Reading a Binder Against GTP Cyclohydrolase 1, One Mutation at a Time

The target is bacterial GTP cyclohydrolase 1, the enzyme that opens the folate synthesis pathway. The binder is a small designed protein of 81 residues. No affinity has been measured here: the structures and the outcomes alike are computed, so every statement about binding is a prediction.

Target sequence: MTDDFDIEDKKNIEAMGFVRGMLEYIGEDVNREGLLETPARVLAAMGEHFSGYKEDPREHLLKTFEEVEGYDEVVLVSDIEVHSHCEHHMVPFIGKAHVAYIPRDRVVGLSKLARVVNGFAKRLQVQEKLTMQIANAIEEVLDPKGVAVIIQCQHFCMCHRGVHKPDSWTTTSKLTGSFLKNPSSRLELFQLIGMKK

The site lies near the end of the target chain. Helix residues L180, P183, L187 and F190 join I150 and L175 from neighboring strands and M195 from a loop to offer a largely greasy surface. Polar T171 and S173 lie on the strands, while K181, R186 and K196 add positive charge. A partner therefore meets oily patches and basic side chains close together.

Starting design: GKKTIEIPDAATLDELKVLVEALADYYGVDNIQENEYNIDYYDLDPDDPVMVSLFFDDDLNKYVLSIVRGKDEIDLLFPPK

This is the structural model for those sequences.
Amino acid sequence: MTDDFDIEDKKNIEAMGFVRGMLEYIGEDVNREGLLETPARVLAAMGEHFSGYKEDPREHLLKTFEEVEGYDEVVLVSDIEVHSHCEHHMVPFIGKAHVAYIPRDRVVGLSKLARVVNGFAKRLQVQEKLTMQIANAIEEVLDPKGVAVIIQCQHFCMCHRGVHKPDSWTTTSKLTGSFLKNPSSRLELFQLIGMKK
Amino acid sequence: GKKTIEIPDAATLDELKVLVEALADYYGVDNIQENEYNIDYYDLDPDDPVMVSLFFDDDLNKYVLSIVRGKDEIDLLFPPK
């Protein structure tokens, strides 16, 4: 009668117990009506926020279109939403990513770049690491002439408990190949995304 | 078009930073992006985009001071001191 659901159910029950323990640790009454479903809702939310652990985001880049013969202009997907969590305290950072590459001989569907971003972002992260992982994935799979990844996020981190930093925005970038070496390529990119100080 | 001018006199990074700042002032550009490899001063005016850049080219073993204006580029190459 026992099937694979019994193993997964045991993991979920145990995880809900840990959530209840955290609520008790902070001084809550875990049995009050408003918190009765909270452990289950936290687990469901974590499943959505951290779904990137269930995939290798690089796989979104594997289906390519070769034979685009001589297309060597910038491919840009801008304003990709980023919803991630800082690995230090599991606090959100939220913002936008701009992802560009200059093809050598492979092109992907435009939705695939957004999926790579989301796959890495839906993990515990450091914004600098997120930027590098996206750039490296594109570089390694597509072997383009250049990659540019620019991420700007607001961090809701409370590194010093009780300190609030409401206007803290962080920009990180990684440029490779033609974007790193050629000022004209960078100028074109900055024009396309409206890059300002 | 791109034009490359080799400068025989060696220069330090600090000397070239002064020069790139002077060129940025001359072109009236005040947006700045800087990373470990590049210093870019630029203006995104769609009618007259301009970028003045300073970086080190490892392949040439030279500093490059680049002026991009529209579709034209002038690169000044300086040996390192």

Each variant below changes the working design, which is the best design so far. A mutation is carried forward only if the variant is predicted to bind more tightly.

Q: In the starting design, D59 sits in a binder loop and forms a salt bridge with the target's K181. The mutation is D to E at position 59. What does one more carbon in an acidic side chain do?

A: The variant is predicted to bind about as tightly, so D59 stays. E59 keeps the salt bridge with K181, and the binder's N38 gains a side-chain hydrogen bond to the backbone of L180. The likely reason for the tie is that the negative charge survives.

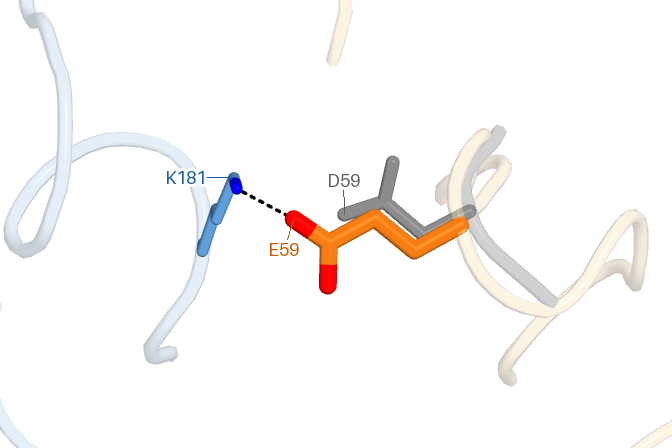
Close-up of D to E at position 59, with the old side chain in gray, the new one in orange and the target's K181 in blue. These views use one predicted model apiece and draw its polar contacts as dashes; the text follows the consensus of the predictions, so the two can differ.

Q: Q33, on a binder strand, rests against F190 and M195 of the target, and its side chain hydrogen-bonds to the backbone of K196. The mutation is Q to L at position 33. Is the polar group worth more than a greasy one?

A: The variant is predicted to bind more tightly, and L33 joins the working design. L33 now lies against I150, T171, S173 and F190. Nearby, N35 gains a hydrogen bond to S173, while Y42 loses one to the backbone of M195. A nonpolar side chain probably suits the oily I150 and F190 better than an amide does.

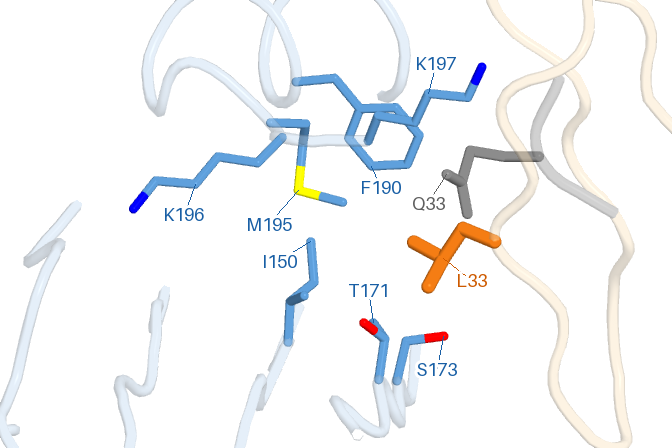
Close-up of Q to L at position 33, with the target's I150, T171, S173, F190, M195, K196 and K197.

Q: The same position is tested again. L33 touches I150, T171, S173 and F190, and the mutation is L to E at position 33. Could an acid do well here, with lysines not far off?

A: This variant is predicted to bind far more weakly, and L33 stays. E33 touches only F190 and M195 and forms no salt bridge, while N35 loses its hydrogen bond to S173. A charge set against greasy residues, with no partner to pay for it, is the likely problem.

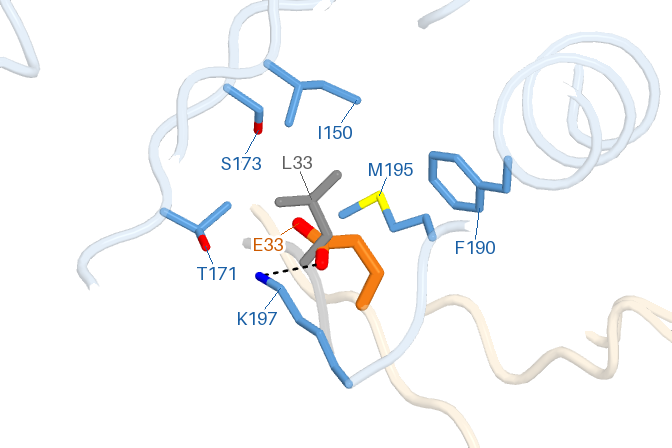
Close-up of L to E at position 33, with the target's I150, T171, S173, F190, M195 and K197.

Q: V68, on another binder strand, nestles against P183, S184 and L187 of the target helix. The mutation is V to A at position 68. How much does a small trim matter?

A: The variant is predicted to bind more weakly, so V68 remains. A68 reaches only P183. P49 and E73 pick up contacts with Q191 and P183, but these do not make up the difference. The smaller side chain probably leaves too little nonpolar surface against L187.

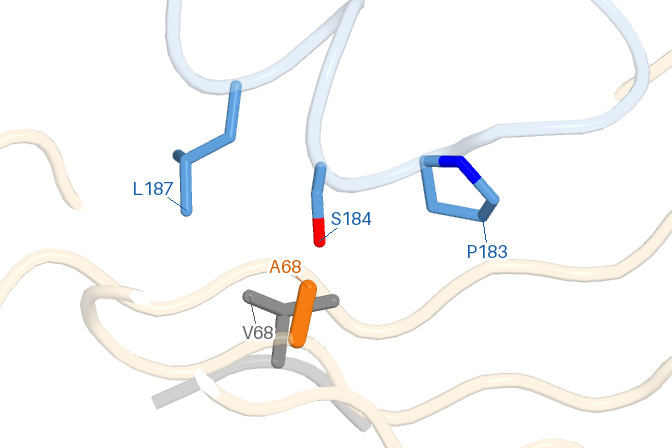
Close-up of V to A at position 68, with the target's P183, S184 and L187.

Q: D40, on a central binder strand, forms a salt bridge with the target's R186 and also lies against F190. The mutation is D to E at position 40. Does the longer acid serve equally well?

A: It is predicted to bind far more weakly, and D40 is kept. Yet E40 holds the salt bridge and touches the same two residues; the only listed loss is N38's contact with L180. The contacts do not explain so large a drop. The extra length may fit poorly, but that is a guess.

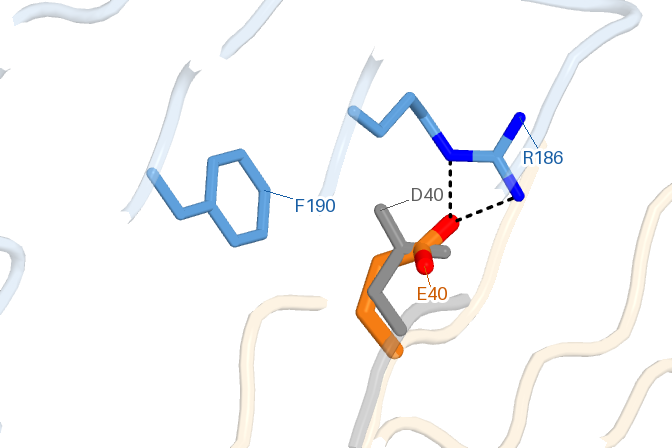
Close-up of D to E at position 40, with the target's R186 and F190.

Q: Y42, on the same strand, lies against F190 and M195, and its side chain hydrogen-bonds to the backbone of K196. The mutation is Y to R at position 42. What happens when a long basic side chain replaces an aromatic one?

A: The variant is predicted to bind far more weakly, and Y42 stays. The modelling does not settle on a reliable placement for this complex, so there are no new contacts to read. A likely reason is that R42 brings positive charge to a greasy patch with basic neighbors.

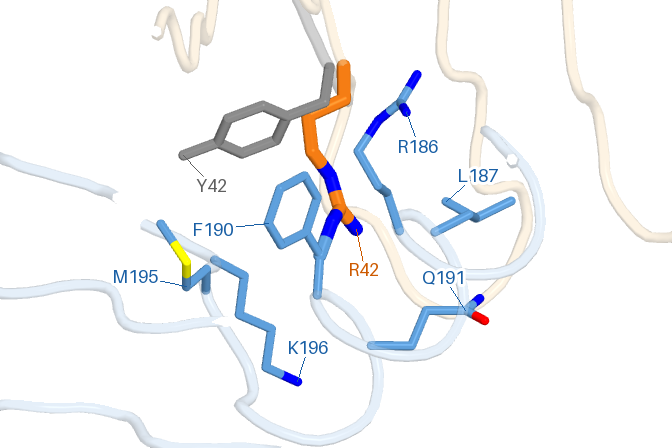
Close-up of Y to R at position 42, with the target's R186, L187, F190, Q191, M195 and K196.

Q: D57, near the end of a binder strand, rests against the target's K181. The mutation is D to S at position 57. Can a short, uncharged side chain stand in?

A: Here the variant is predicted to bind more weakly, so D57 is retained. S57 makes no lasting contact with the target, and neighboring D58 loses its salt bridge with K181. The short side chain probably offers K181 too little, although the change at D58 may contribute.

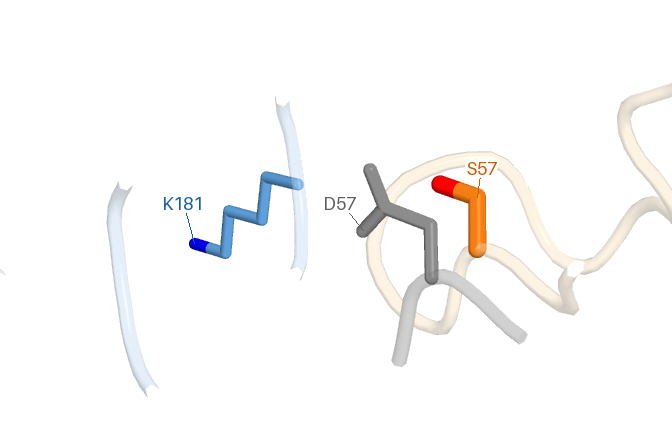
Close-up of D to S at position 57, with the target's K181.

Q: M51, in the middle of a binder strand, touches P183, R186, L187 and F190. The mutation is M to L at position 51. Both side chains are greasy, but is the branched one as good as the long, flexible one?

A: The variant is predicted to bind more tightly, and the working design now carries L33 and L51. L51 touches just P183 and L187, while P49 gains contact with Q191. Fewer neighbors and a better outcome suggest that a compact side chain fits better here, though the contacts alone do not prove it.

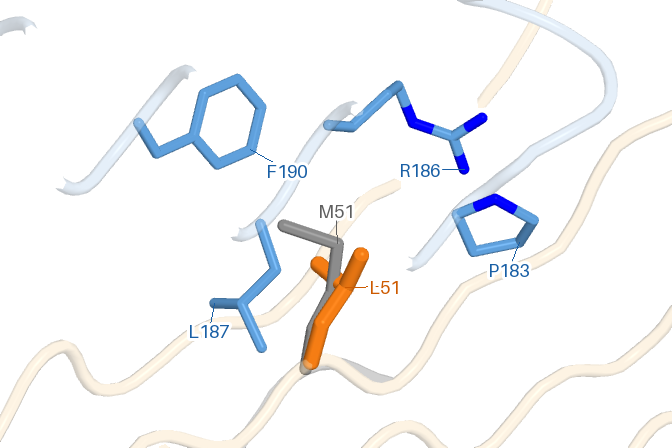
Close-up of M to L at position 51, with the target's P183, R186, L187 and F190.

Q: V50, next door on the strand, only grazes the target's L187. The mutation is V to L at position 50. Does a larger greasy side chain find more to hold?

A: The variant is predicted to bind about as tightly, and V50 stays. L50 still only grazes L187. The position probably sits too far to the side for modest extra bulk to matter.

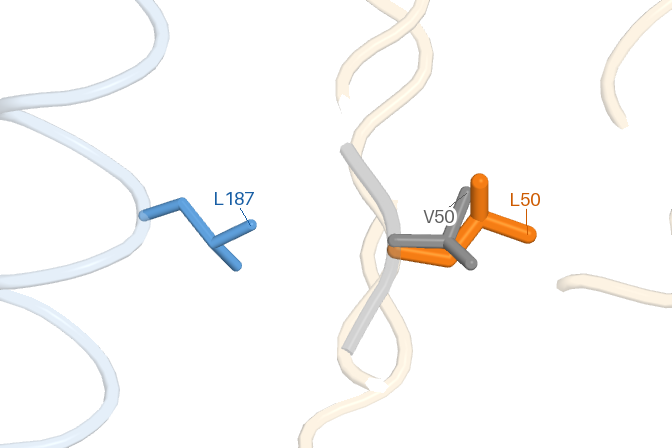
Close-up of V to L at position 50, with the target's L187.

Q: L51 now touches P183 and L187. The mutation is L to F at position 51. Does an aromatic ring improve on the branched chain?

A: It is predicted to bind more weakly, so L51 remains. F51 does touch P183, R186, L187 and F190, but D40 loses its contact with F190, P49 with Q191, and V68 with S184. The ring is probably too bulky and disturbs its neighbors.

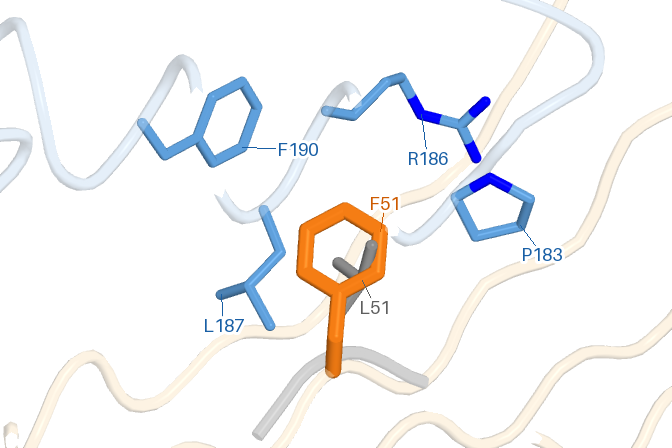
Close-up of L to F at position 51, with the target's P183, R186, L187 and F190.

Q: Position 51 is tried once more, again starting from L51 against P183 and L187. The mutation is L to W at position 51. What does the largest aromatic side chain do?

A: The variant is predicted to bind far more weakly, and L51 is kept. No dependable placement of the complex emerges, so its contacts cannot be read. Excess bulk is again the likely reason.

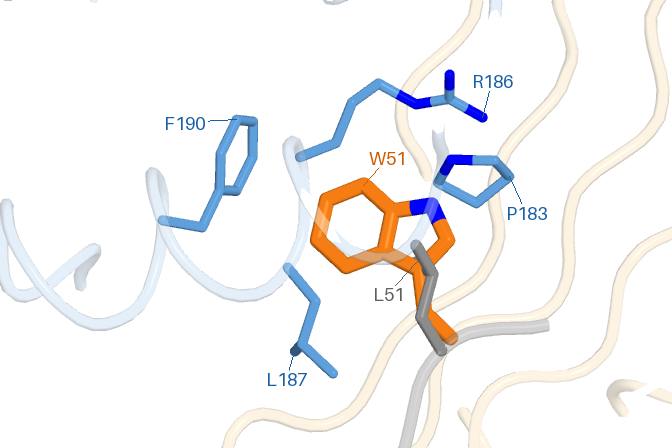
Close-up of L to W at position 51, with the target's P183, R186, L187 and F190.

Q: In the current working design, D57 both touches K181 and forms a salt bridge with it. The mutation is D to R at position 57. What does reversing the charge do, opposite a lysine?

A: The variant is predicted to bind about as tightly, and D57 stays. R57 still lies against K181, though the salt bridges from positions 57 and 58 are gone. Like charges should not attract, so the tie is surprising; contact along the long side chain may compensate.

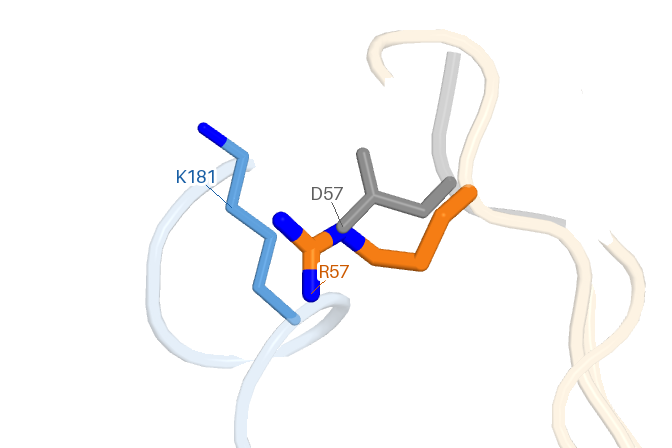
Close-up of D to R at position 57, with the target's K181.

Q: L44, in a binder loop, touches F190, Q191 and M195. The mutation is L to M at position 44. Does a longer, more flexible greasy side chain help?

A: The variant is predicted to bind more weakly, so L44 remains. M44 keeps all those neighbors and adds L187, so the contacts do not account for the loss. The cost of holding a flexible side chain still is one possible reason.

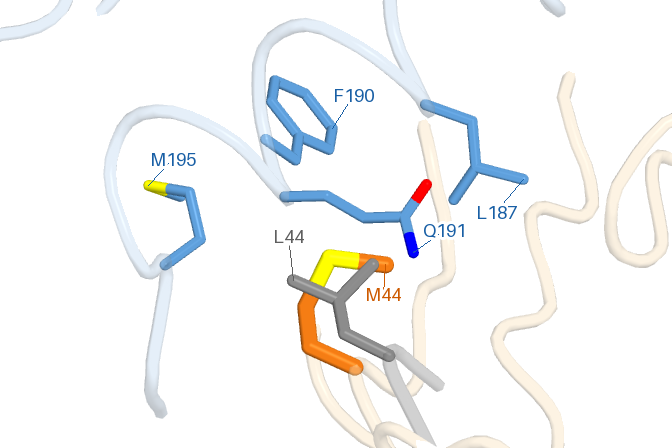
Close-up of L to M at position 44, with the target's L187, F190, Q191 and M195.

Q: N38, on a binder strand, lies against the target's L180. The mutation is N to M at position 38. Is a long nonpolar side chain better than a short polar one?

A: The variant is predicted to bind more tightly, and the working design now carries L33, M38 and L51. M38 touches L175, L180 and R186. L33 shifts slightly, gaining M195 and losing T171, and N35 no longer rests against S173. The likely gain is greasy surface against L175 and L180.

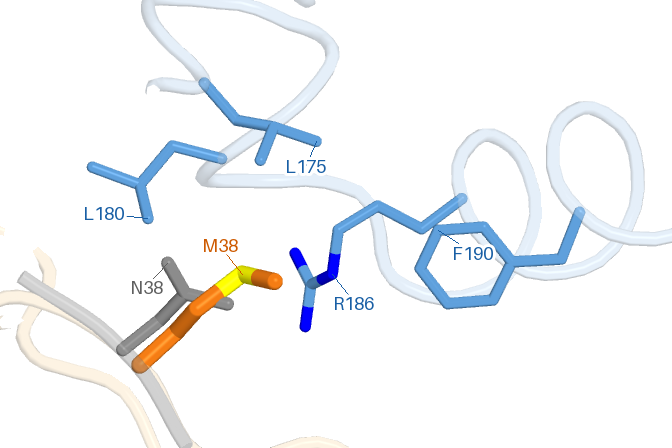
Close-up of N to M at position 38, with the target's L175, L180, R186 and F190.

Q: D43, on a binder strand, has no lasting contact with the target. The mutation is D to E at position 43. Does extra reach turn a bystander into a participant?

A: The variant is predicted to bind about as tightly, and D43 stays. E43 just brushes L187. The charge is unchanged and the new touch is slight, which probably explains the tie.

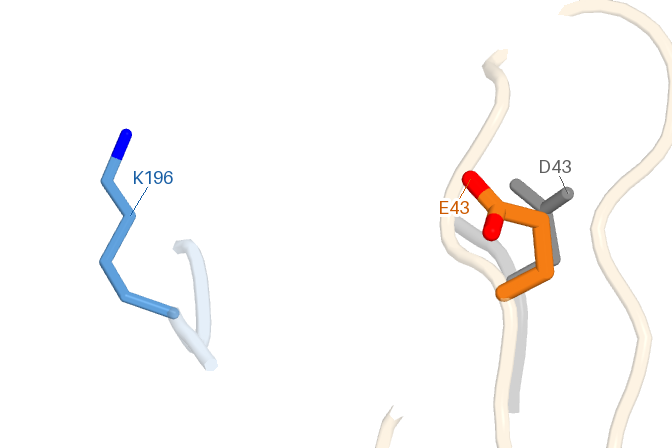
Close-up of D to E at position 43, with the target's K196.

Q: D57 rests against K181. The mutation is D to Q at position 57. What if the charge goes but some length remains?

A: The variant is predicted to bind about as tightly, so D57 is kept. Q57 only skims K181, and D58 loses its salt bridge there. Since S57 fared worse and R57 did not, keeping some reach toward K181 may matter more than the charge.

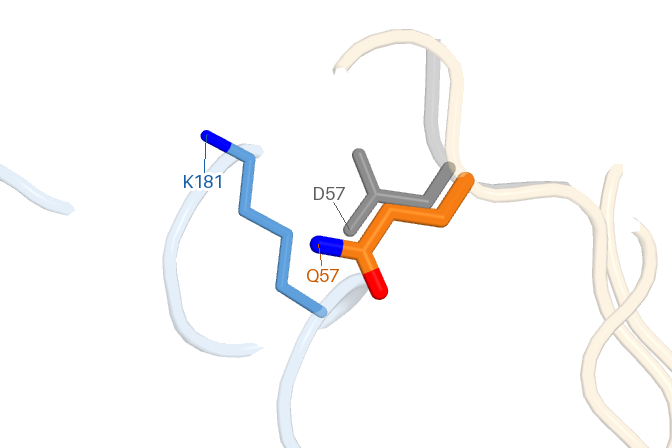
Close-up of D to Q at position 57, with the target's K181.

Q: V50 still only grazes L187, but the design around it now has M38. The mutation is V to L at position 50. Does the new setting change the answer?

A: No change: the variant is predicted to bind about as tightly, and V50 stays. L50 grazes L187 just as V50 does, which fits a position at the margin of the interface.

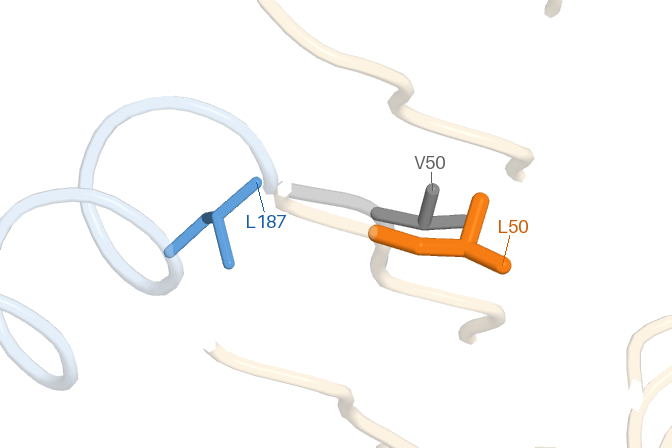
Close-up of V to L at position 50, with the target's L187.

The best design overall is therefore the one carrying L33, M38 and L51. It is predicted to bind far more tightly than the starting design.

Final design: GKKTIEIPDAATLDELKVLVEALADYYGVDNILENEYMIDYYDLDPDDPVLVSLFFDDDLNKYVLSIVRGKDEIDLLFPPK

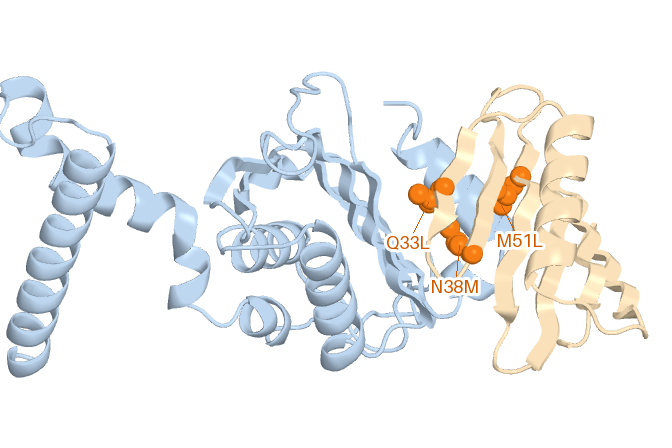
The whole final complex, with the target in pale blue, the binder in pale orange and the side chains that differ from the start as orange spheres.

What does this target want from a binder? The predictions favor greasy side chains over its oily surface. Position 33 wants a nonpolar residue such as L near I150 and F190; Q is weaker there and E far weaker. Position 38 favors M, which reaches L175 and L180. Position 51 favors compact L over M, F or W against P183 and L187. V68 and L44 are best left alone, since A at 68 and M at 44 both cost predicted affinity.

Polar and charged groups need the right place. D40 pairs with R186, and even E is predicted to do far worse there, for reasons the contacts do not show. Y42 suits F190 and M195, where R fails badly. Around K181, the acids at 58 and 59 form salt bridges, and position 59 accepts D or E. Position 57 tolerates D, R or Q, but not S. Positions 43 and 50 look like poor places to seek gains, judging by the few changes tried.

The things to avoid are a charge facing the greasy patch without a partner, large rings at position 51, and trimming at position 68. Nor should touching more residues be taken for binding better: F51 and M44 both reach more of the target than the leucines they replace, and both are predicted to bind more weakly.